# Shaping a nanobody against a UPF0102 protein

The surface covered by this nanobody lay on the UPF0102 protein J2S35_001809, from Micrococcaceae. It combined a largely hydrophobic stretch of β-strand with neighbouring helices and loops, which contributed aromatic and charged side chains.

Target sequence: MGRNQELGAAGEARVATWLEDHGVIVVARNWRGSAGEADIIGDDGVRLRVVEVKTRSSGACGHPLEAIGPEKYQRLWRLGQEFRAGFGQSRDLVVDAAAVSVEQGRLAVEYLADVRP

Starting nanobody sequence: QVQLVESGGGSVQAGGSLRLSCVASGDTFSIHVVGWFRQAPGKEREGVAALFVRQGRAYYADSVKGRFTVSLDNAKNTVYLQMNSLKPEDTALYYCAASVSRDINFGDPRYYDYWGQGTQVTVSA

Computed backbone of the complex, before any changes:
């Protein structure tokens, strides 16, 4: 039970590092807005990326990423808009998904940019 | 441990300029983000600007965008806040702050580990 929370936090940290390695500045983690909480918000110099992170505790059954449903997409979009308004960023918003799994004792990232319902 | 000392505050007329300095000492290589915050009387502390020191990327609040600029002098361990076209509503106590954590929300004062004592900026009409 506590293992899932520890794995989830480790997964978010791993995605944050992955994003930095790919030229994205992580500008917020666990950012709270009126519609809930965004896992990661990144700035790649062109877009603000609102990233939903899903961490799996064991090897996936070959279904790497689930689509973000319309209701969750709308929530994440609103969180991105609220974040952008607070610091006046003139960037388009996108919503991304990241899946983290344990592979050979390491956290592996599968990243899907610009996911839409 | 990190110590931060602000300087450069003062009084100016509207339309004027000031440059604030934030000198860092101690374990300065651990600093990830330097933020500038301000607090006017009767108001909550608000984020003004932030600098991600490794990447050299600065972010600004809407109210100061285009008027304020953050820069870094690595040789002097000093972050500057250049404030141009000052308005009376910019009157506040200005703080620099440093985050050494990779758990970040650069506009939120709760994510900053070390704080200076503040320097007063007063802008008269």
């Amino acid at each position: 039970m506590g293992r899932n929370q520890e794995l989830g936090a480790a997964g978010e940290a791993r995605v944050a590092t992955w994003l930095e390695d790919h030229g994205v500045i992580v500008v917020a983690r666990n950012w709270r807005g009126s519609a809930g909480e965004a896992d990661i918000i990144g700035d790649d110099g062109v877009r603000l990326r609102v990233v939903e992170v899903k961490t799996r505790s064991s090897g996936a059954c070959g279904h790497p990423l689930e689509a973000i449903g319309p209701e969750k997409y709308q929530r994440l979009w609103r969180l991105g808009q609220e974040f952008r308004a607070g610091f006046g960023q003139s960037r388009d918003l996108v919503v991304d998904a990241a899946a983290v799994s344990v592979e050979q004792g390491r956290l592996a990232v599968e990243y899907l940019a610009d996911v839409r319902p | 441990q990190v110590q931060l000392v602000e300087s450069g505050g003062g009084s100016v007329q509207a339309g004027g300029s000031l440059r604030l300095s934030c000198v860092a000492s101690g374990d300065t290589f651990s600093i990830h983000v330097v933020g500038w915050f301000r607090q006017a009387p009767g108001k909550e502390r608000e984020g003004v600007a932030a600098l991600f020191v490794r990447q050299g990327r600065a972010y600004y609040a809407d109210s100061v965008k285009g008027r304020f600029t953050v820069s870094l002098d690595n040789a002097k361990n000093t972050v500057y806040l250049q404030m141009n076209s000052l308005k009376p509503e910019d009157t506040a106590l200005y703080y620099c702050a440093a985050s050494v954590s990779r758990d970040i929300n650069f506009g939120d004062p709760r994510y900053y580990d070390y704080w200076g004592q503040g320097t007063q900026v007063t802008v008269s009409a």

All structures and binding effects described here were computed, and none of these binders was made or tested. Numbering runs sequentially along each chain rather than following an antibody scheme.

At the start, the binder's CDR2 covered target Ile25, Val27 and Asp43, while CDR3 ran along target residues 27 to 29 and reached Phe83 and Phe87. Each variant was built from, and compared with, the best design so far, called the working design.

## 1. Phe52→Ala, Arg57→Ile and Phe106→Leu

These three replacements had a strongly negative predicted effect. In CDR2, Phe52 had covered target Ile25 and Val27, and Arg57 had formed a salt bridge with target Asp43. In CDR3, Phe106 had rested against target Val27, Phe83 and Phe87. The variant could not be placed reliably on the target. Losing hydrophobic bulk and a charge pair together was a plausible cause, but no single replacement could be blamed.

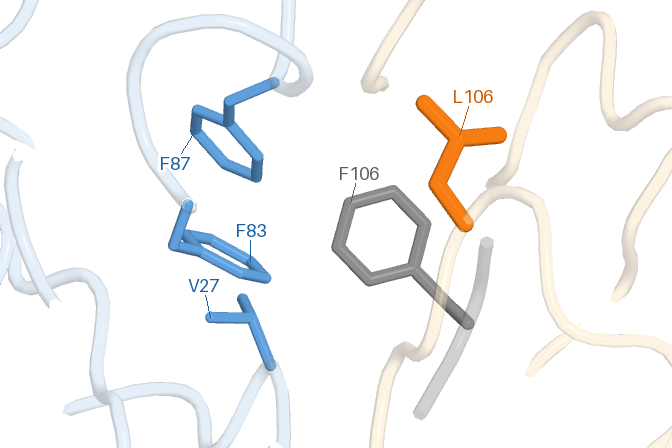
Binder Phe106→Leu is shown near target Val27, Phe83 and Phe87, with the old side chain gray, the new one orange and target residues blue. Dashes in these pictures mark polar contacts in a single prediction; only those that persist from model to model count as bonds in the text.

## 2. Phe106→Leu

For Phe106→Leu alone, the predicted effect was positive. Leucine stayed against target Val27 and Phe87 but lost the contact with Phe83 and the backbone hydrogen bond to Val27. Elsewhere, binder Ala58 gained a backbone hydrogen bond to target Gln89 and binder Ile104 reached Val27, while binder Asp62 left Gly88. A smaller hydrophobic side chain may have let the surrounding loops settle better. Leu106 entered the working design.

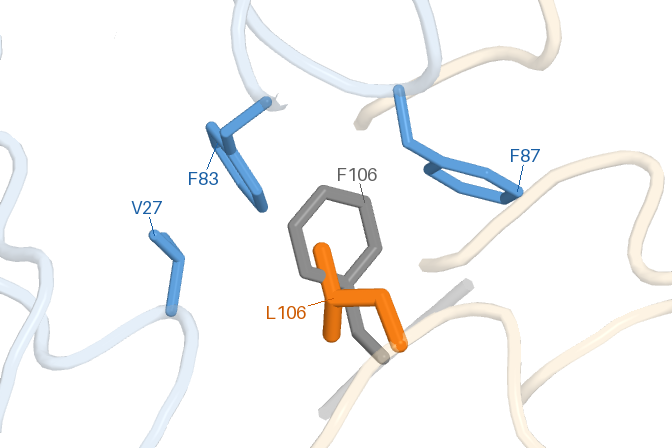
Binder Phe106→Leu is shown beside target Val27, Phe83 and Phe87.

## 3. Asp103→Gln and Gly107→Tyr

The predicted effect of Asp103→Gln with Gly107→Tyr, both in CDR3, was negative. The old residues had only grazed target Arg29 and Phe87, respectively. Gln103 now hydrogen-bonded to target Asn30, and Tyr107 lay against Phe87 and hydrogen-bonded to its backbone. However, binder Ala61 lost its own contact with Phe87. The tyrosine may have crowded that region, but the added contacts did not explain the decline. Neither replacement was kept.

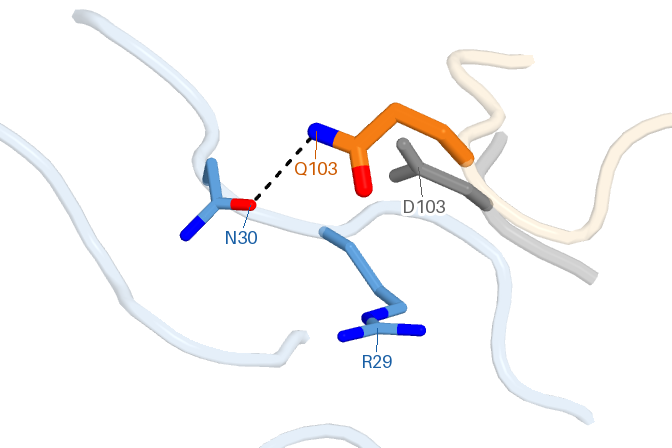
Binder Asp103→Gln is shown with target Arg29 and Asn30.

## 4. Ala58→Pro and Leu106→Ile

Pairing Ala58→Pro with Leu106→Ile gave a positive predicted effect. Pro58, in CDR2, preserved the backbone hydrogen bond to target Gln89. Ile106 touched target Val27 and Phe87 as leucine had, and recovered both the Phe83 contact and the backbone bond to Val27, although binder Ile104 moved off Val27.

Isoleucine's β-branched side chain suits an extended backbone, and proline may have stiffened CDR2. Either could have helped, and both joined the working design.

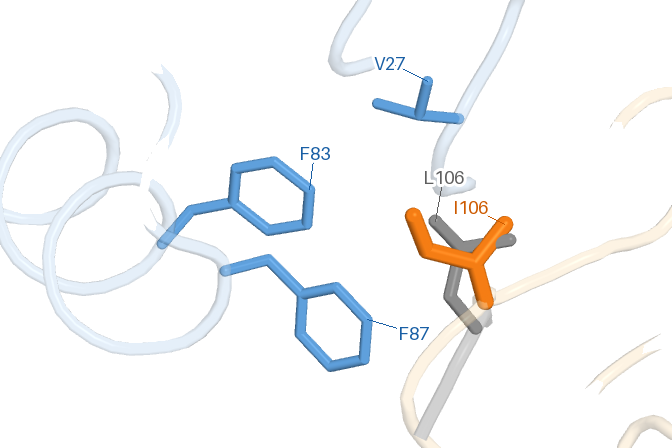
Binder Leu106→Ile is shown among target Val27, Phe83 and Phe87.

## 5. His32→Tyr, Ser99→Pro and Arg110→Glu

Together, His32→Tyr, Ser99→Pro and Arg110→Glu were predicted to be roughly neutral. Binder positions 32, in CDR1, and 99, in CDR3, made no lasting target contact before or after. Glu110, also in CDR3, removed a positive charge near target Arg32 but found no partner, and binder Arg57 gained a hydrogen bond to the backbone of target Asp43. Relieving that peripheral repulsion brought no evident benefit in this combination, so the working design stayed as it was.

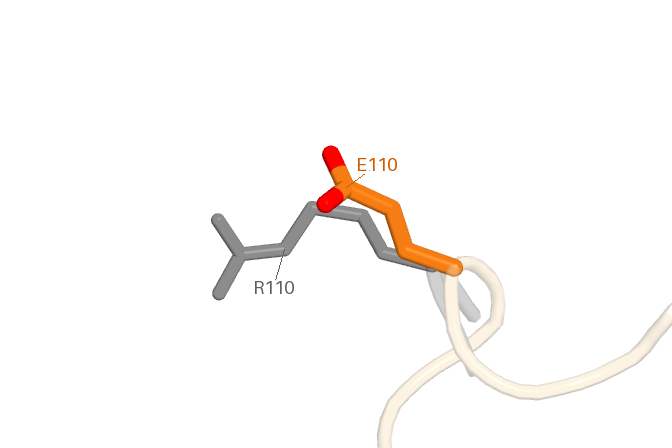
Binder Arg110→Glu is shown, with no target residue close enough to be drawn.

## 6. Tyr59→Leu

The single CDR2 replacement Tyr59→Leu had a large negative predicted effect. Tyrosine had spanned target Val27, Asp43, Phe87 and Gln89 and hydrogen-bonded to Asp43. Leucine touched only Val27 and Asp43 and could not make that bond. Binder Pro58 also lost its backbone bond to Gln89. This mixed hydrophobic and polar site apparently needed the ring's reach, its hydroxyl or both, and Tyr59 was retained.

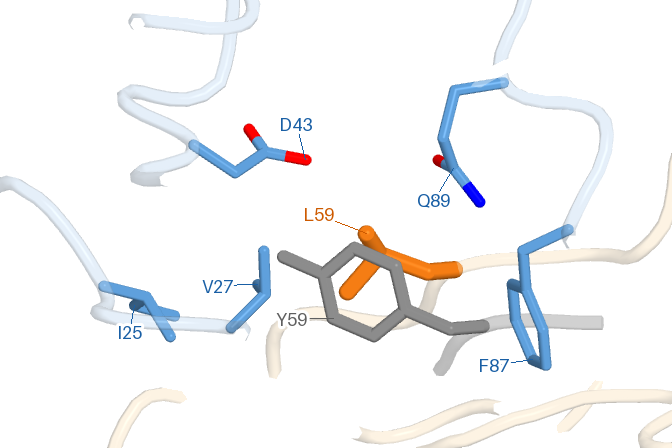
Binder Tyr59→Leu is shown with target Ile25, Val27, Asp43, Phe87 and Gln89.

## 7. His32→Tyr, Ser99→Pro and Asp103→Tyr

When His32→Tyr and Ser99→Pro were combined with Asp103→Tyr, the predicted effect was positive. Tyr32 and Pro99 again made no steady contact with the target. Where aspartate had only brushed target Arg29, Tyr103 lay against it and hydrogen-bonded to Asn30. Binder Tyr59 also gained contact with target Gly88.

An aromatic ring is a good partner for arginine's long side chain and flat charged group. Tyr103 was therefore the likeliest contributor, although it was never introduced alone. All three replacements were carried forward.

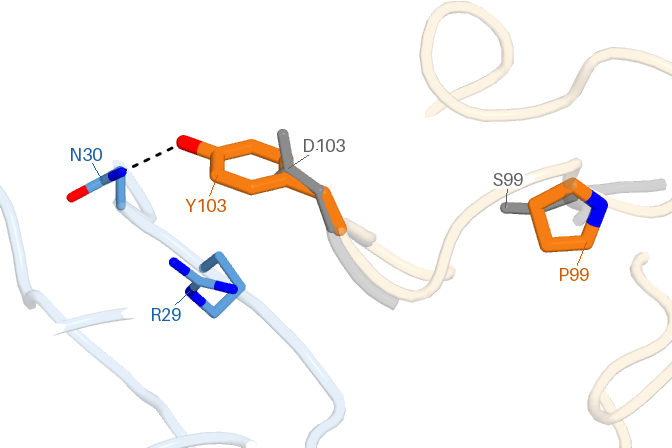
Binder Asp103→Tyr and Ser99→Pro are shown with target Arg29 and Asn30.

## 8. Tyr103→Phe

Tyr103→Phe removed just a hydroxyl, and its predicted effect was strongly negative. The ring still touched target Arg29, but lost the hydrogen bond to Asn30 and shifted toward Ala16, Glu20 and Val26. The salt bridge from binder Arg57 to target Asp43 disappeared, as did the backbone bond from binder Ile104 to Arg29.

The hydroxyl probably held the ring in a position compatible with the rest of the interface. A bond to Asn30 was no guarantee by itself, since Gln103 had made one in variant 3. Tyr103 stayed.

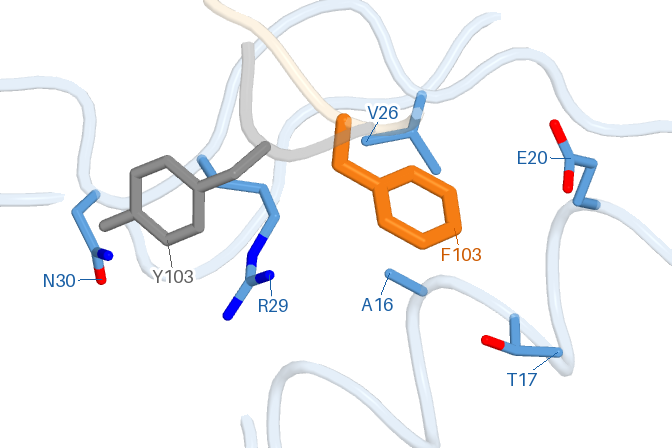
Binder Tyr103→Phe is shown near target Ala16, Glu20, Val26, Arg29 and Asn30.

## 9. Asn105→Tyr

A sharply negative predicted effect followed Asn105→Tyr in CDR3. Asparagine had sat against target Ala28 and hydrogen-bonded to the backbone of Arg29. With tyrosine, no dependable binding arrangement emerged. A compact amide can bond to backbone at close range, and the large ring probably could not fit the same space. The working design kept Asn105.

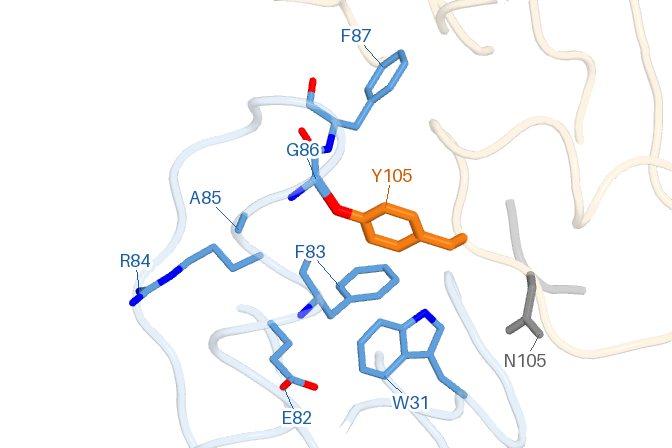
Binder Asn105→Tyr is shown with target Trp31 and the stretch from Glu82 to Phe87.

## 10. Phe52→Tyr and Tyr59→Leu

Phe52→Tyr together with Tyr59→Leu was strongly negative in its predicted effect. The original rings had shared target Val27, with Phe52 also covering Ile25 and Tyr59 bonding to Asp43. The variant's position on the target was too uncertain to assign new contacts. Leu59 had already been costly alone, so this result said little about Tyr52, beyond its failure to compensate. Both were discarded.

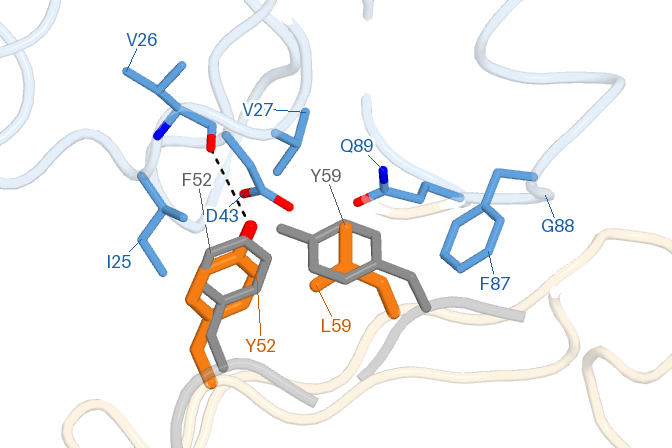
Binder Tyr59→Leu and Phe52→Tyr are shown near target Ile25, Val27, Asp43, Phe87 and Gln89.

## 11. Arg57→Lys and Ile106→Val

Two conservative replacements, Arg57→Lys and Ile106→Val, produced a negative predicted effect. Lysine still touched target Ile25 and remained near the like charge of target Arg91, but lost arginine's salt bridge to Asp43 and hydrogen bond to its backbone. Valine kept isoleucine's contacts, while binder Tyr59 slipped away from target Gly88.

The contacts pointed toward position 57, where arginine's broad guanidinium group could engage Asp43 in ways lysine did not. A cost from the smaller valine could not be excluded, and neither replacement was adopted.

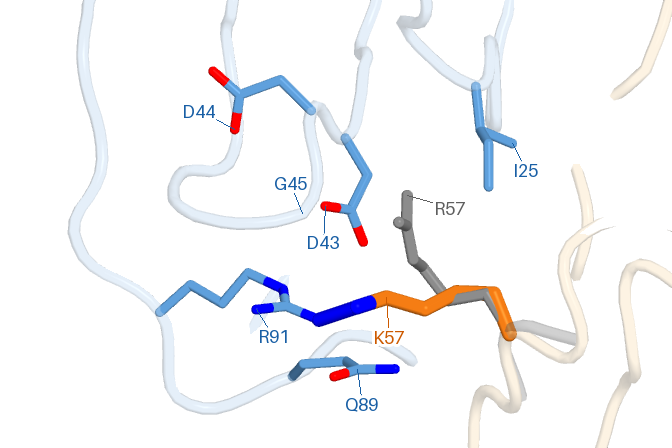
Binder Arg57→Lys is shown with target Ile25, Asp43, Gln89 and Arg91.

## 12. Tyr59→His and Gly107→Trp

For Tyr59→His with Gly107→Trp, the predicted effect was large and negative. Tyr59 had linked target Val27 and Asp43 to the loop from Phe87 to Gln89, while Gly107 had only skimmed Phe87. No trustworthy complex was obtained for the variant. Histidine may have been too short to span the site, or tryptophan too bulky beside Phe87. The working design was unchanged.

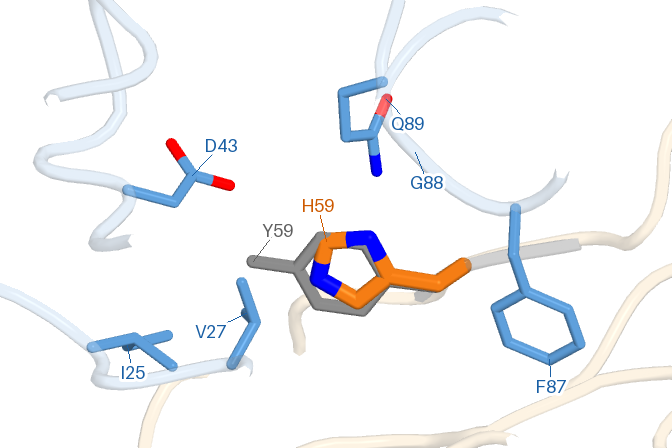
Binder Tyr59→His is shown near target Val27, Asp43, Phe87 and Gln89, with the variant laid onto the earlier design's pose.

## 13. Arg57→Phe, Tyr103→Arg and Ile106→Met

Combining Arg57→Phe, Tyr103→Arg and Ile106→Met had a heavily negative predicted effect. The variant's placement was unresolved, so only chemistry could suggest reasons. Phenylalanine could not reproduce the salt bridge to target Asp43, arginine brought a like charge where tyrosine had met target Arg29, and flexible methionine replaced a branched side chain against Val27, Phe83 and Phe87. Their contributions could not be separated, and none was kept.

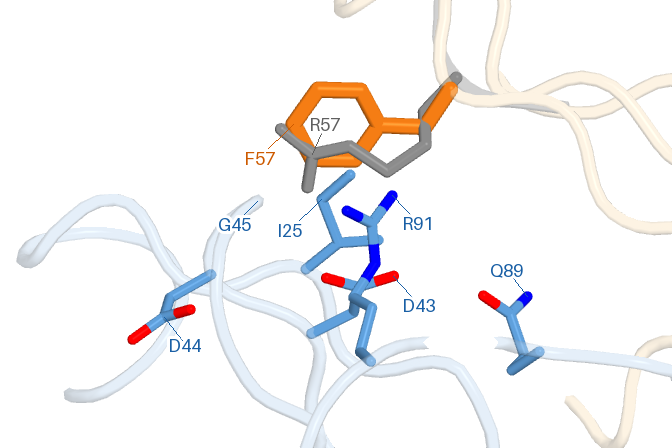
Binder Arg57→Phe is shown with target Ile25, Asp43, Gln89 and Arg91.

## 14. Phe52→Leu, Tyr59→Arg and Asn105→Leu

The predicted effect was strongly negative for Phe52→Leu, Tyr59→Arg and Asn105→Leu together. These removed the ring over target Ile25 and Val27, the tyrosine bonded to Asp43, and the amide bonded to the Arg29 backbone. No credible binding mode was found. Arginine might have been expected to pair with Asp43, but any such benefit did not rescue this combination, which was dropped.

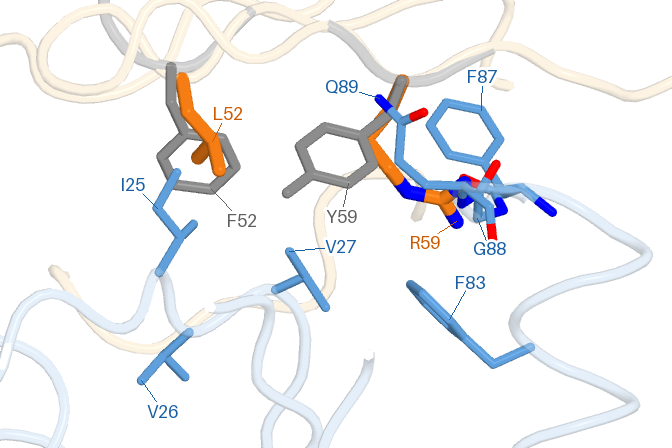
Binder Tyr59→Arg and Phe52→Leu are shown near target Ile25, Val27, Phe87 and Gln89, with the variant laid onto the earlier design's pose.

## 15. Phe52→Tyr and Ile106→Leu

Phe52→Tyr with Ile106→Leu had a large negative predicted effect. Tyr52 kept phenylalanine's contacts with target Ile25 and Val27 and added a hydrogen bond to the Val26 backbone. Leu106 retained its backbone bond to Val27 and its contacts with Val27 and Phe87, but did not reach Phe83. That loss, or the cost of burying a hydroxyl, may have mattered, though the contacts did not account for so large a decline. Neither replacement was taken up.

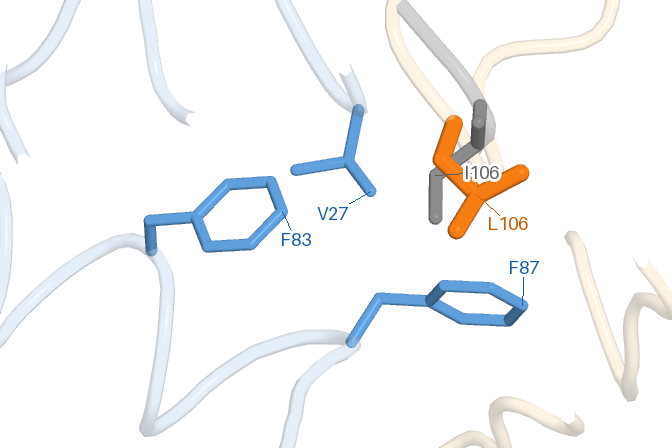
Binder Ile106→Leu is shown beside target Val27, Phe83 and Phe87.

## The resulting design

The best design was variant 7, which differed from the start by His32→Tyr, Ala58→Pro, Ser99→Pro, Asp103→Tyr and Phe106→Ile. Its predicted binding was far better than the starting nanobody's, and its interface was modelled with confidence.

Final nanobody sequence: QVQLVESGGGSVQAGGSLRLSCVASGDTFSIYVVGWFRQAPGKEREGVAALFVRQGRPYYADSVKGRFTVSLDNAKNTVYLQMNSLKPEDTALYYCAAPVSRYINIGDPRYYDYWGQGTQVTVSA

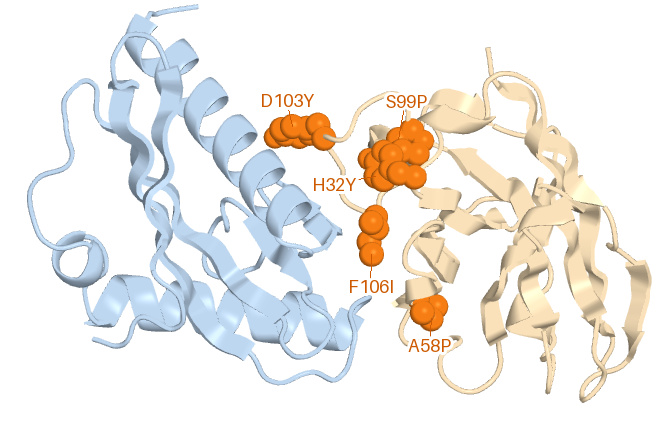
The final complex is shown with the target pale blue, the binder pale orange and the side chains that differ from the start as orange spheres.

## What the predictions favored on this surface

The predictions favored hydrophobic cover around target Val27, supplied by binder Phe52, Tyr59 and Ile106. At position 106, a medium-sized aliphatic side chain was preferred to phenylalanine, and the best design used isoleucine, which also reached target Phe83. Beside this patch, backbone hydrogen bonds from binder Ile104 and Ile106 aligned CDR3 with the target strand.

Around that core, the favored polar groups were specific: Arg57 and Tyr59 for target Asp43, Tyr103 for Arg29 and Asn30, and the compact Asn105 for the Arg29 backbone. Binder Arg102 paired with target Glu20 in both the starting and final designs, but was never varied.

The clearest changes to avoid, each strongly negative alone in the predictions, were leucine at 59, phenylalanine at 103 and tyrosine at 105. Replacing Phe52 or Arg57, or putting a large ring at 107, was disfavored too, although only in combinations. Extra contacts did not reliably help, and the predictions favored side chains that fitted while preserving their neighbours' bonds to the target.